# Fitting a nanobody to an acidic, mixed-charge patch on a ribonucleotide reduction protein

Acidic surfaces look easy to target: bring arginines and lysines, and let opposite charges do the work. The difficulty is that charged side chains are content in water, so each one needs a well-placed partner to repay the cost of burying it. This site adds a complication. Its helices and loops carry many aspartates and glutamates, but arginines sit among them, and small nonpolar patches and a tyrosine lie between the charges. A binder has to match each spot on its own terms.

The target is a protein involved in ribonucleotide reduction from Facklamia; the sequence shown may be only one domain of it. The binder is a nanobody, a single antibody domain that makes contact mainly through three loops, CDR1, CDR2 and CDR3. Nothing here has been measured: the structures and the outcomes alike are computed, and whether any of these designs really binds is unknown.

Target sequence: MLAIVFISLTGQTRRFVEKLSADQQLEIDDRNCDVTMKQPFLLIVPTYQEIVRELVDDFLAVEGNLEKCRGIVGAGNLNFAQLFCFTAKDISRDYRIPLIHQIEFQGNETDVSYIKEVMRNG

Starting nanobody: QVQLQESGGGLVQAGGSLRLSCTASGRTLSSYRMGWFRQAPGKEREFVATVVGRRGYTDYADSVKGRFTISRDNAKNTVYLQMNSLKPEDTAVYYCAAGSPRELRTVDEADYWGQGTQVTVSS

Computed backbone of the complex, before any changes:
């Protein structure tokens, strides 16, 4: 069972994560982005503010965390067209971590069901 | 496109200090792992130090640990290498490099290179 690590700017991502009912979850911000993960996890990130990428870079630099990151989920706004979820896409490219899903705002029931299945199987 | 320019090299006596600078243009350094490599005459280019992340997570070659310190100033788009207690065997051309935030310890892991700056440490 994969843990969930996430960043939430406006509360939208947090609302999505609440729907997942994960056994283990960690919301990161400036105060706690240096936590060492004990188990494999999915990283769920919003888009459109530089602080998101900065927090991820710090978090994945902590010894052990990069190798435990099994996938990335992007949260975005389709009105941004080609820039939809660009932060998650950039992280996936730069770190070679699979981009496993993209959601809009707080996600829908299909998004929740899919991520729950990934969490169980990974 | 990233362009890297080193400065601060020169001639120094053993036991002395130098500070190298590497300034980037074209893009910000904040998302890259930055590093220093060096190449002595007749030798392969070798890893010296690397830094990543806003908090500055660092790693060093064993030969320079405790003597060299890598740091970064994102506001100036610049990375530094403070070299203390210099030895003649530190004589080399020093190269700034940028690469993936994953890892930067080998020459082929670097995406961008500077032109190099000479450091000569005399006995």
């Amino acid at each position: 069972m994969l843990a969930i690590v996430f960043i939430s700017l406006t509360g939208q991502t947090r609302r999505f994560v609440e729907k997942l009912s994960a056994d283990q979850q960690l919301e990161i911000d400036d105060r706690n982005c240096d936590v060492t993960m004990k188990q494999p996890f999915l990283l769920i990130v919003p888009t459109y503010q530089e602080i998101v990428r900065e927090l991820v870079d710090d978090f994945l630099a902590v010894e052990g965390n990069l190798e435990k990151c099994r996938g990335i989920v992007g949260a975005g706004n389709l009105n941004f067209a080609q820039l939809f979820c660009f932060t998650a896409k950039d992280i996936s490219r730069d770190y070679r971590i699979p981009l496993i899903h993209q959601i809009e705002f707080q996600g829908n029931e299909t998004d929740v069901s899919y991520i729950k299945e990934v969490m169980r199987n990974g | 496109q990233v362009q890297l320019q080193e400065s601060g090299g020169g001639l120094v006596q053993a036991g002395g200090s130098l500070r190298l600078s590497c300034t980037a243009s074209g893009r910000t350094l904040s998302s890259y792992r930055m590093g220093w490599f060096r190449q002595a005459p007749g030798k392969e280019r070798e890893f010296v130090a690397t830094v990543v992340g806003r908090r500055g997570y660092t790693d060093y070659a064993d030969s320079v640990k405790g003597r060299f310190t890598i740091s970064r100033d994102n506001a100036k788009n610049t990375v530094y290498l403070q070299m203390n207690s210099l030895k003649p065997e530190d004589t080399a051309v020093y190269y700034c490099a940028a690469g993936s935030p994953r890892e930067l310890r080998t020459v082929d892991e670097a995406d961008y290179w500077g032109q190099g700056t000479q450091v000569t440490v005399s006995s």

Residues are numbered sequentially along each chain, not by an antibody scheme. In the starting model, the binder's CDR2 faces the acidic stretch. Its Arg54 forms salt bridges with target Asp30, Glu54 and Asp58, and its Arg55 pairs with target Asp34 and also hydrogen-bonds through its side chain to the backbone of Asp30. Binder Tyr57 lies against target Asp58, Ala61 and Val62. CDR3 covers the other side, where Ser100, Pro101 and Arg102 meet target Leu66, Asp94 and Tyr95. This starting design is the first current lead.

## p.Met34Arg with p.Tyr57Arg

This trial makes two swaps. Met34, in CDR1, has no steady contact with the target. Tyr57, in CDR2, rests on target Asp58, Ala61 and Val62. Both become arginine.

Relative to the current lead, the pair is predicted to bind far worse. The model no longer settles on one placement of the binder, so there are no new contacts to read. The aromatic surface over Ala61 and Val62 is gone, which may contribute, but the pair cannot be split here. The starting design stays in the lead.

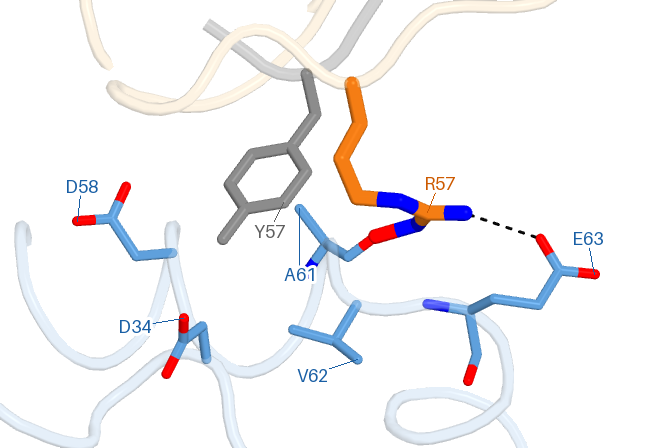
Close-up of p.Tyr57Arg, with the old side chain in gray, the new one in orange and target residues Asp34, Asp58, Ala61, Val62 and Glu63 in blue. Here and below, any dashes link polar atoms that lie close in one sampled model; only those that persist from model to model count as bonds in the text.

## p.Tyr57Arg

Here the CDR2 swap stands alone, on the same starting design. Tyr57 again begins against target Asp58, Ala61 and Val62, and arginine offers a positive charge close to an aspartate.

Engineered into the current lead, the p.Tyr57Arg mutation is predicted to loosen binding to the target by a large margin. Again no dependable placement emerges. This swap is therefore enough by itself for a large predicted loss, whatever Met34 contributes in the pair. A likely reason is that arginine's charge is a poor replacement for an aromatic ring beside Ala61 and Val62, even with Asp58 nearby. The lead is unchanged.

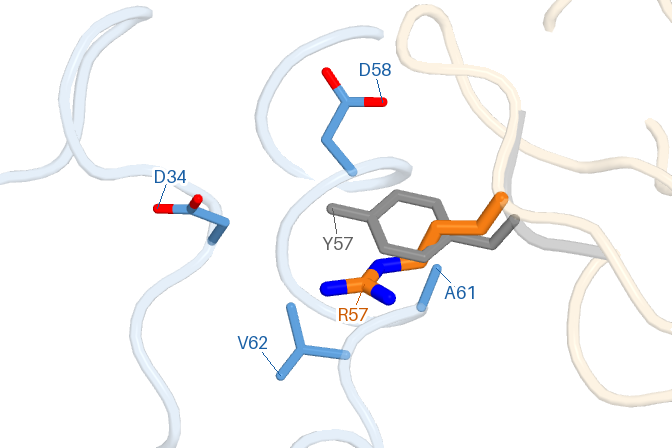
Close-up of p.Tyr57Arg with target residues Asp34, Asp58, Ala61 and Val62.

## p.Tyr57Arg with p.Arg102Pro

The CDR2 swap now comes with one in CDR3. Binder Arg102 lies on target Leu66 and Tyr95, and its side chain hydrogen-bonds to the backbone of Tyr95. It also sits close to target Arg96, a like charge. Proline removes both the charge and the long side chain.

With both swaps in place, the binder is predicted to underperform the current lead by a wide margin. The interface is again unresolved. Since p.Tyr57Arg alone gives a similarly large predicted loss, this trial says little about proline at 102. The starting design remains the lead.

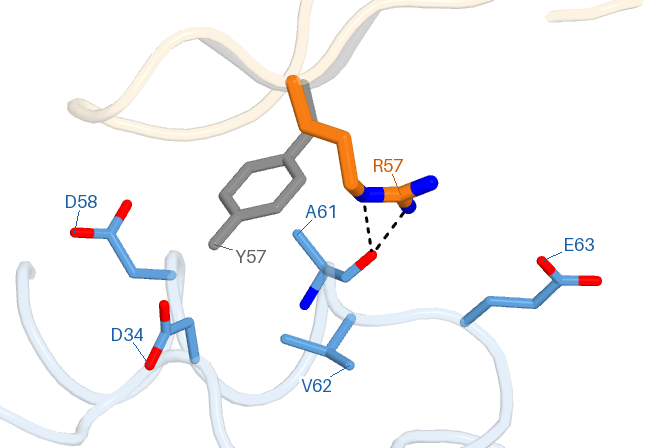
Close-up of p.Tyr57Arg with target residues Asp34, Asp58, Ala61, Val62 and Glu63.

## p.Tyr57His

The same CDR2 position takes a different side chain. Histidine keeps an aromatic ring but is smaller and more polar than the tyrosine that covers target Asp58, Ala61 and Val62.

Applied to the current lead, p.Tyr57His is predicted to favor binding. The His57 side chain hydrogen-bonds to the backbone of target Asp58 and still rests on Ala61, while the contact with Val62 drops away. The new hydrogen bond plausibly outweighs the lost nonpolar contact. This swap is carried forward, so the current lead now has His57.

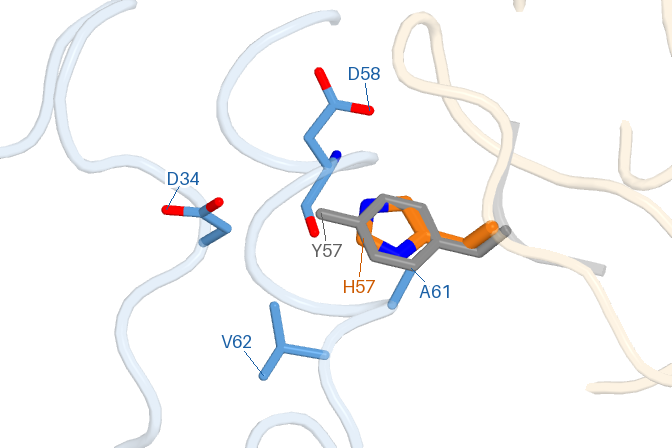
Close-up of p.Tyr57His with target residues Asp34, Asp58, Ala61 and Val62.

## p.Arg55Asn with p.His57Arg

Two CDR2 residues change together. The Arg55 side chain hydrogen-bonds to the backbone of target Asp30 and forms a salt bridge with Asp34, while its own backbone hydrogen-bonds to Asp58. His57 holds the contacts just described. Asparagine is shorter and uncharged; arginine returns at 57.

Relative to the current lead, the double swap is predicted to bind far worse. The model finds no stable arrangement to inspect. Asparagine cannot form the salt bridge to Asp34, and arginine at 57 is also predicted to do badly on the starting design, so either swap could be responsible. The lead keeps Arg55 and His57.

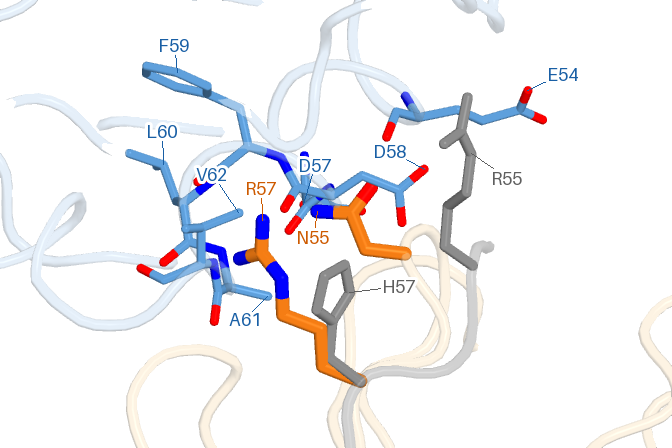
Close-up of p.Arg55Asn and p.His57Arg, laid onto the earlier design's pose, with target residues Glu54, Asp57, Asp58, Phe59, Leu60, Ala61 and Val62.

## p.Ser31Lys

Ser31, in CDR1, only grazes target Arg53 and Asp57. Lysine is much longer and brings a positive charge to a spot with one neighbor of each sign.

Engineered into the current lead, the p.Ser31Lys mutation is predicted to preserve binding to the target, with no clear change either way. Lys31 lies along target Arg53, gaining contact but also placing like charges close together. Those two effects may roughly cancel. The swap is not carried forward, and Ser31 stays.

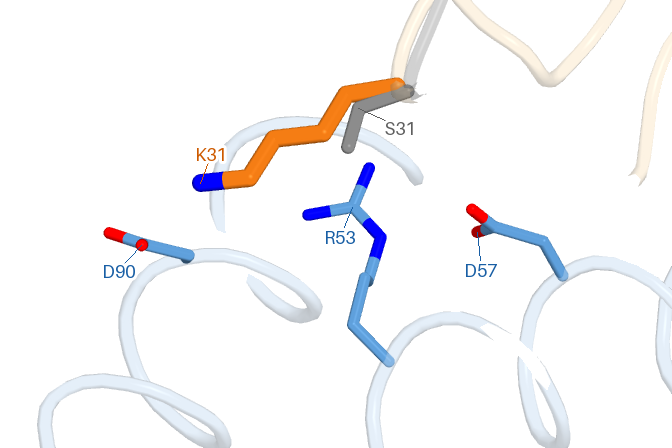
Close-up of p.Ser31Lys with target residues Arg53, Asp57 and Asp90.

## p.Pro101Asn

Pro101, in CDR3, sits against target Asp94 and Tyr95. Asparagine is similar in size but polar, and it lacks proline's rigid ring.

With p.Pro101Asn in place, the binder is predicted to fall far short of the current lead. No reliable interface survives in the model. Proline's stiff, nonpolar surface may suit Tyr95 better than a flexible amide does, though without a settled structure this is only an inference. Pro101 stays.

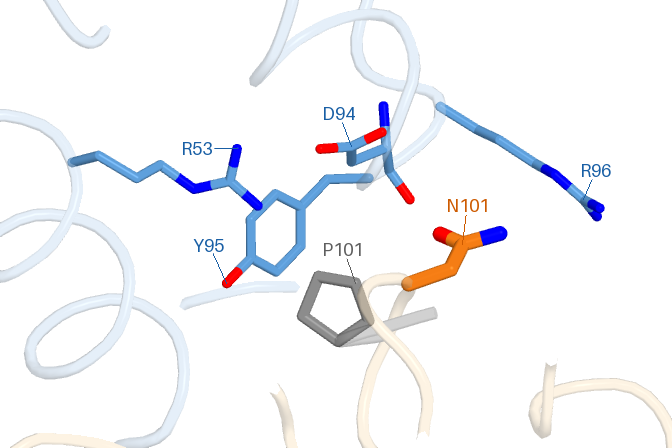
Close-up of p.Pro101Asn with target residues Arg53, Asp94, Tyr95 and Arg96.

## p.Ser30Asp with p.Arg102Trp

One swap falls in CDR1 and one in CDR3. Ser30 makes only slight contact with target Glu50 and Asp57. Arg102 covers target Leu66, Tyr95 and Arg96, and its side chain hydrogen-bonds to the backbone of Tyr95. Aspartate adds a negative charge, and tryptophan a large aromatic ring.

Applied to the current lead, the pair is predicted to disfavor binding strongly. The computed complex gives no trustworthy contacts. Aspartate near Glu50 and Asp57 would set like charges against each other, a plausible cost, but tryptophan's share is unknown. Neither swap is kept.

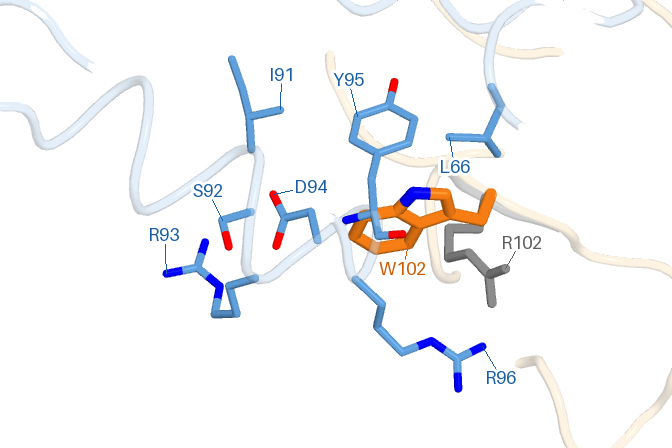
Close-up of p.Arg102Trp, laid onto the earlier design's pose, with target residues Leu66, Ile91, Ser92, Arg93, Asp94, Tyr95 and Arg96.

## p.Ser100Leu with p.Arg102Ile

Both swaps are in CDR3, and both replace polar side chains with nonpolar ones. The Ser100 side chain hydrogen-bonds to the backbone of target Asp94. Arg102 does the same to the backbone of Tyr95 while lying over Leu66, Tyr95 and Arg96.

Relative to the current lead, this pair is predicted to bind worse, a plain loss rather than a collapse. The interface remains readable: Leu100 rests on Asp94, and Ile102 keeps its contact with Leu66, Tyr95 and Arg96. What disappears is both side-chain hydrogen bonds, a reasonable explanation for the loss, though the trial does not show which one matters more. Ser100 and Arg102 stay.

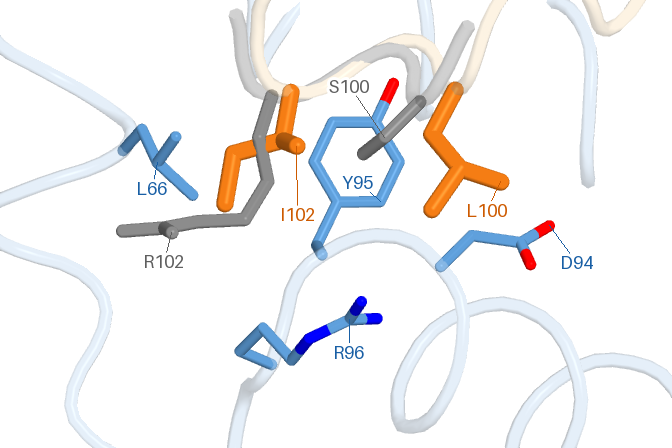
Close-up of p.Ser100Leu and p.Arg102Ile with target residues Leu66, Asp94, Tyr95 and Arg96.

## p.Gly53Glu

Gly53, in CDR2, passes close to target Asp57 and Asp58 with only slight contact. Glutamate adds both bulk and a negative charge.

Engineered into the current lead, the p.Gly53Glu mutation is predicted to loosen binding to the target severely. The binder's position can no longer be assigned. Repulsion from the two aspartates is one likely cause, and the space a side chain needs where glycine has none is another. Gly53 stays.

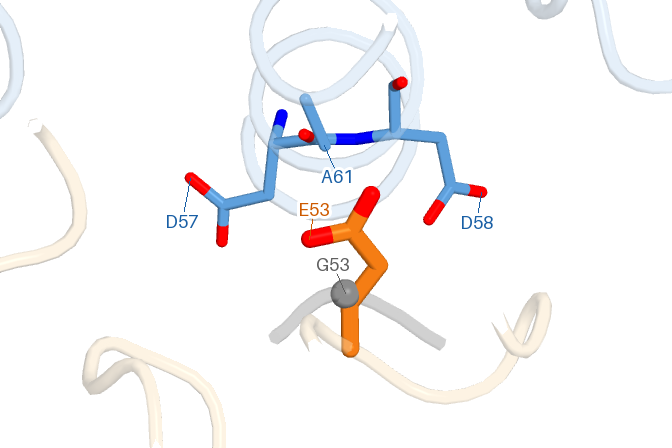
Close-up of p.Gly53Glu with target residues Asp57, Asp58 and Ala61.

## p.Arg102Asp

Arg102 still lies over target Leu66, Tyr95 and Arg96, with its side-chain hydrogen bond to the backbone of Tyr95. Aspartate reverses the charge, which on paper should please Arg96.

With p.Arg102Asp in place, the binder is predicted to do far worse than the current lead. No consistent set of contacts replaces the old one. A short, charged side chain offers little to Leu66 and Tyr95, and that may count for more than attraction to Arg96. Arg102 stays.

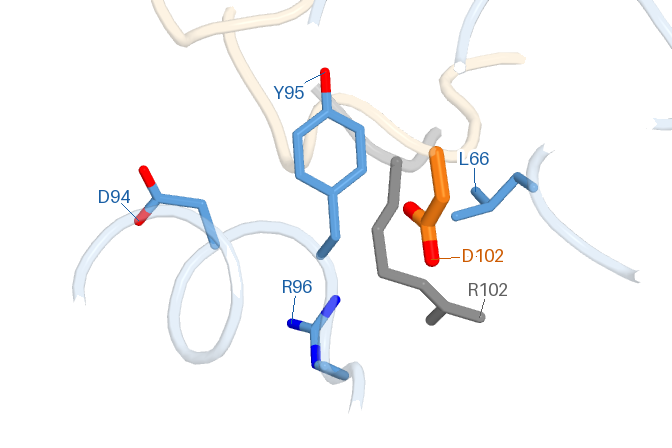
Close-up of p.Arg102Asp with target residues Leu66, Asp94, Tyr95 and Arg96.

## p.Arg54Lys with p.Arg102Ile

This trial joins a CDR2 swap to one in CDR3. Arg54 forms salt bridges with target Asp30, Glu54 and Asp58, and its backbone hydrogen-bonds to Asp58. Arg102 keeps the contacts described above, including its awkward closeness to Arg96.

Applied to the current lead, the pair is predicted to favor binding. Lys54 keeps the salt bridge to Glu54 and the backbone hydrogen bond to Asp58, but gives up its salt bridges with Asp30 and Asp58. Ile102 still covers Leu66, Tyr95 and Arg96. Removing a positive charge from beside Arg96 may help, but the gain belongs to the pair, and the contacts alone do not explain it fully. Both swaps are carried forward, so the current lead has Lys54, His57 and Ile102.

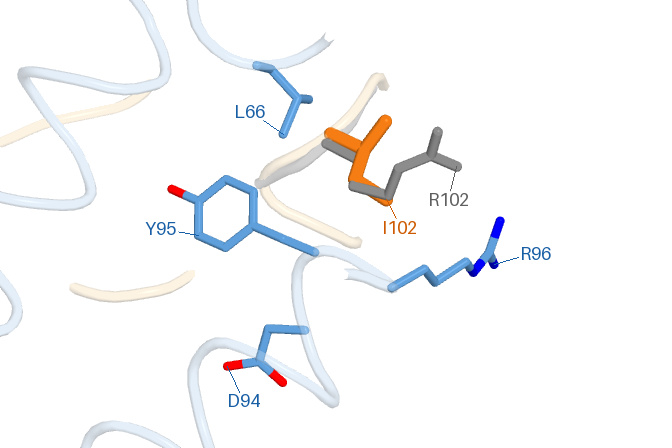
Close-up of p.Arg102Ile with target residues Leu66, Asp94, Tyr95 and Arg96.

## p.Gly53Ala

Gly53 still makes only slight contact with target Asp57 and Asp58. Alanine adds a single methyl group and no charge.

Relative to the current lead, p.Gly53Ala is predicted to bind far worse. The model again fails to fix the binder in place. Added charge cannot be the cause this time, so the likelier reasons are tight space or the loss of glycine's unusual backbone freedom. Gly53 stays.

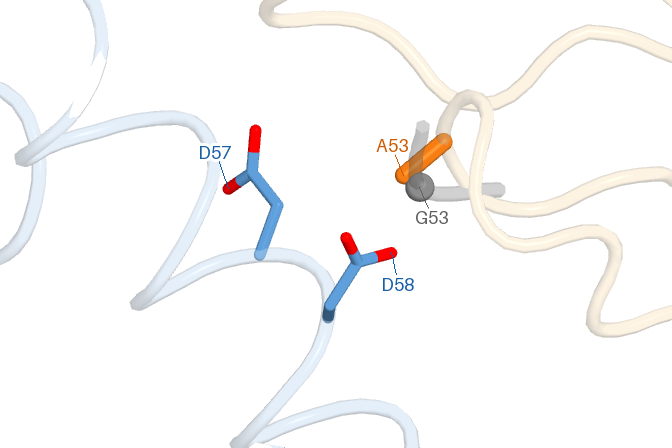
Close-up of p.Gly53Ala, laid onto the earlier design's pose, with target residues Asp57 and Asp58.

## p.Thr28Asn with p.Ser31Thr

Both swaps are in CDR1. Thr28 has no steady contact with the target, and Ser31 only grazes Arg53 and Asp57. Asparagine is polar and uncharged, like the threonine it replaces; threonine is serine with one extra methyl group.

Engineered into the current lead, the double mutation is predicted to tighten binding to the target. Asn28 still makes no steady contact, while Thr31 now rests against target Arg53. That added contact, made without adding charge, is a plausible source of the gain, though a role for Asn28 cannot be ruled out. Both swaps are carried forward.

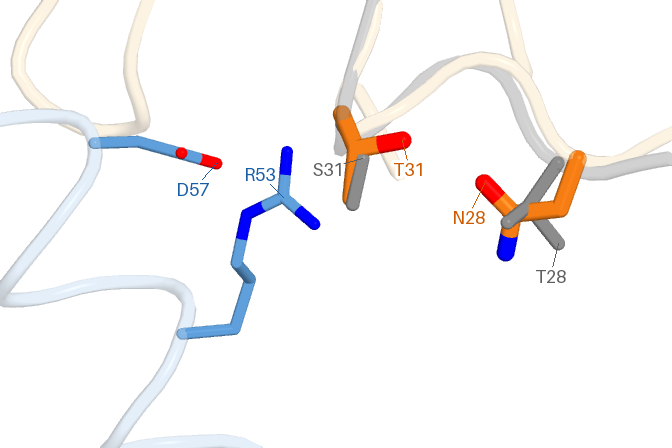
Close-up of p.Thr28Asn and p.Ser31Thr with target residues Arg53 and Asp57.

## p.Ser30Asn with p.Pro101Leu

Ser30 makes slight contact with target Asp57, and Pro101 sits against Asp94 and Tyr95. Asparagine is larger than serine but still uncharged; leucine is nonpolar like proline but flexible.

With both swaps in place, the binder is predicted to underperform the current lead by a wide margin. Asn30 touches Asp57 as lightly as serine does. Leu101 keeps Tyr95 but loses Asp94, and the unchanged Thr31 loses its contact with Arg53. The loss of proline's rigidity may be involved, though the pair is not separated. Neither swap is kept.

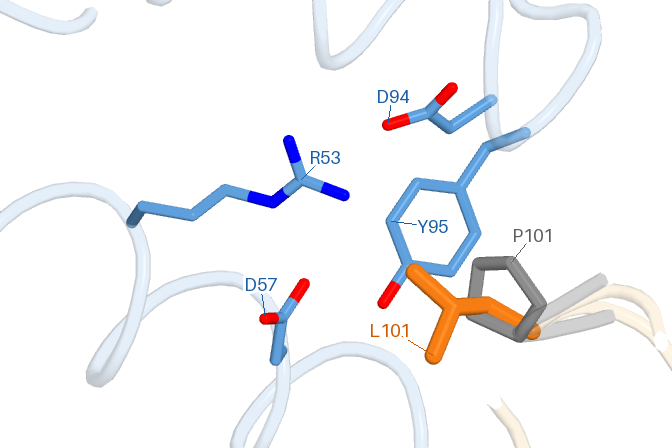
Close-up of p.Pro101Leu with target residues Arg53, Asp57, Asp94 and Tyr95.

## The resulting design

The best design overall is therefore the lead carrying p.Thr28Asn, p.Ser31Thr, p.Arg54Lys, p.Tyr57His and p.Arg102Ile. It is predicted to bind far better than the starting nanobody.

Final nanobody: QVQLQESGGGLVQAGGSLRLSCTASGRNLSTYRMGWFRQAPGKEREFVATVVGKRGHTDYADSVKGRFTISRDNAKNTVYLQMNSLKPEDTAVYYCAAGSPIELRTVDEADYWGQGTQVTVSS

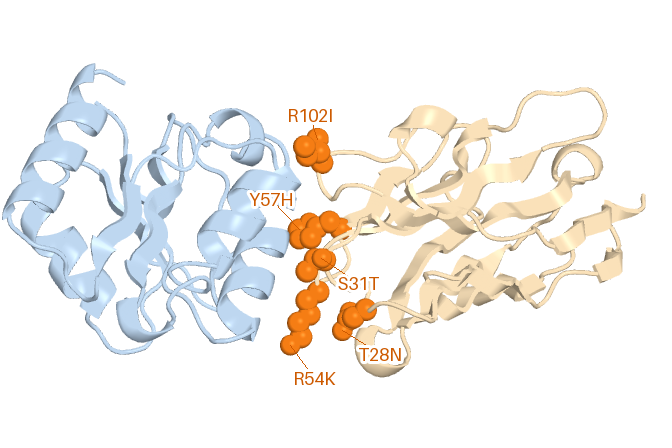
The whole final complex, with the target in pale blue, the binder in pale orange and the side chains that differ from the start as orange spheres.

## What this target wants from a binder

The predictions favor a CDR2 that meets the acidic stretch with a few well-placed polar contacts. At 57, a compact aromatic that can hydrogen-bond to the backbone of target Asp58 is favored: histidine is predicted to improve on tyrosine, while arginine alone brings a large predicted loss. At 54, lysine is compatible with a better predicted design and keeps its salt bridge to Glu54, although it was tested only alongside p.Arg102Ile. Arg55 looks worth keeping for its bond to the backbone of Asp30; its replacement by asparagine was never tested alone. Gly53 is best left as glycine, since even alanine is predicted to be very costly.

In CDR3, the predictions favor proline at 101, against Asp94 and Tyr95. Asparagine is predicted to do badly there alone, and leucine to do badly in a pair. At 102, isoleucine covers Leu66, Tyr95 and Arg96 and belongs to the best design, but it also appears in a weaker pair with p.Ser100Leu. That makes serine at 100 the safer choice, without proving leucine at fault. Aspartate at 102 is best avoided.

In CDR1, a small side chain at 31 that rests on Arg53 looks favorable, with threonine appearing in a successful pair and lysine making no clear predicted difference. The broader lesson is that an acidic patch does not reward positive charge everywhere. The predictions favor charge where a partner is within reach, and compact or nonpolar side chains where the surface turns nonpolar or the target's own arginines come close.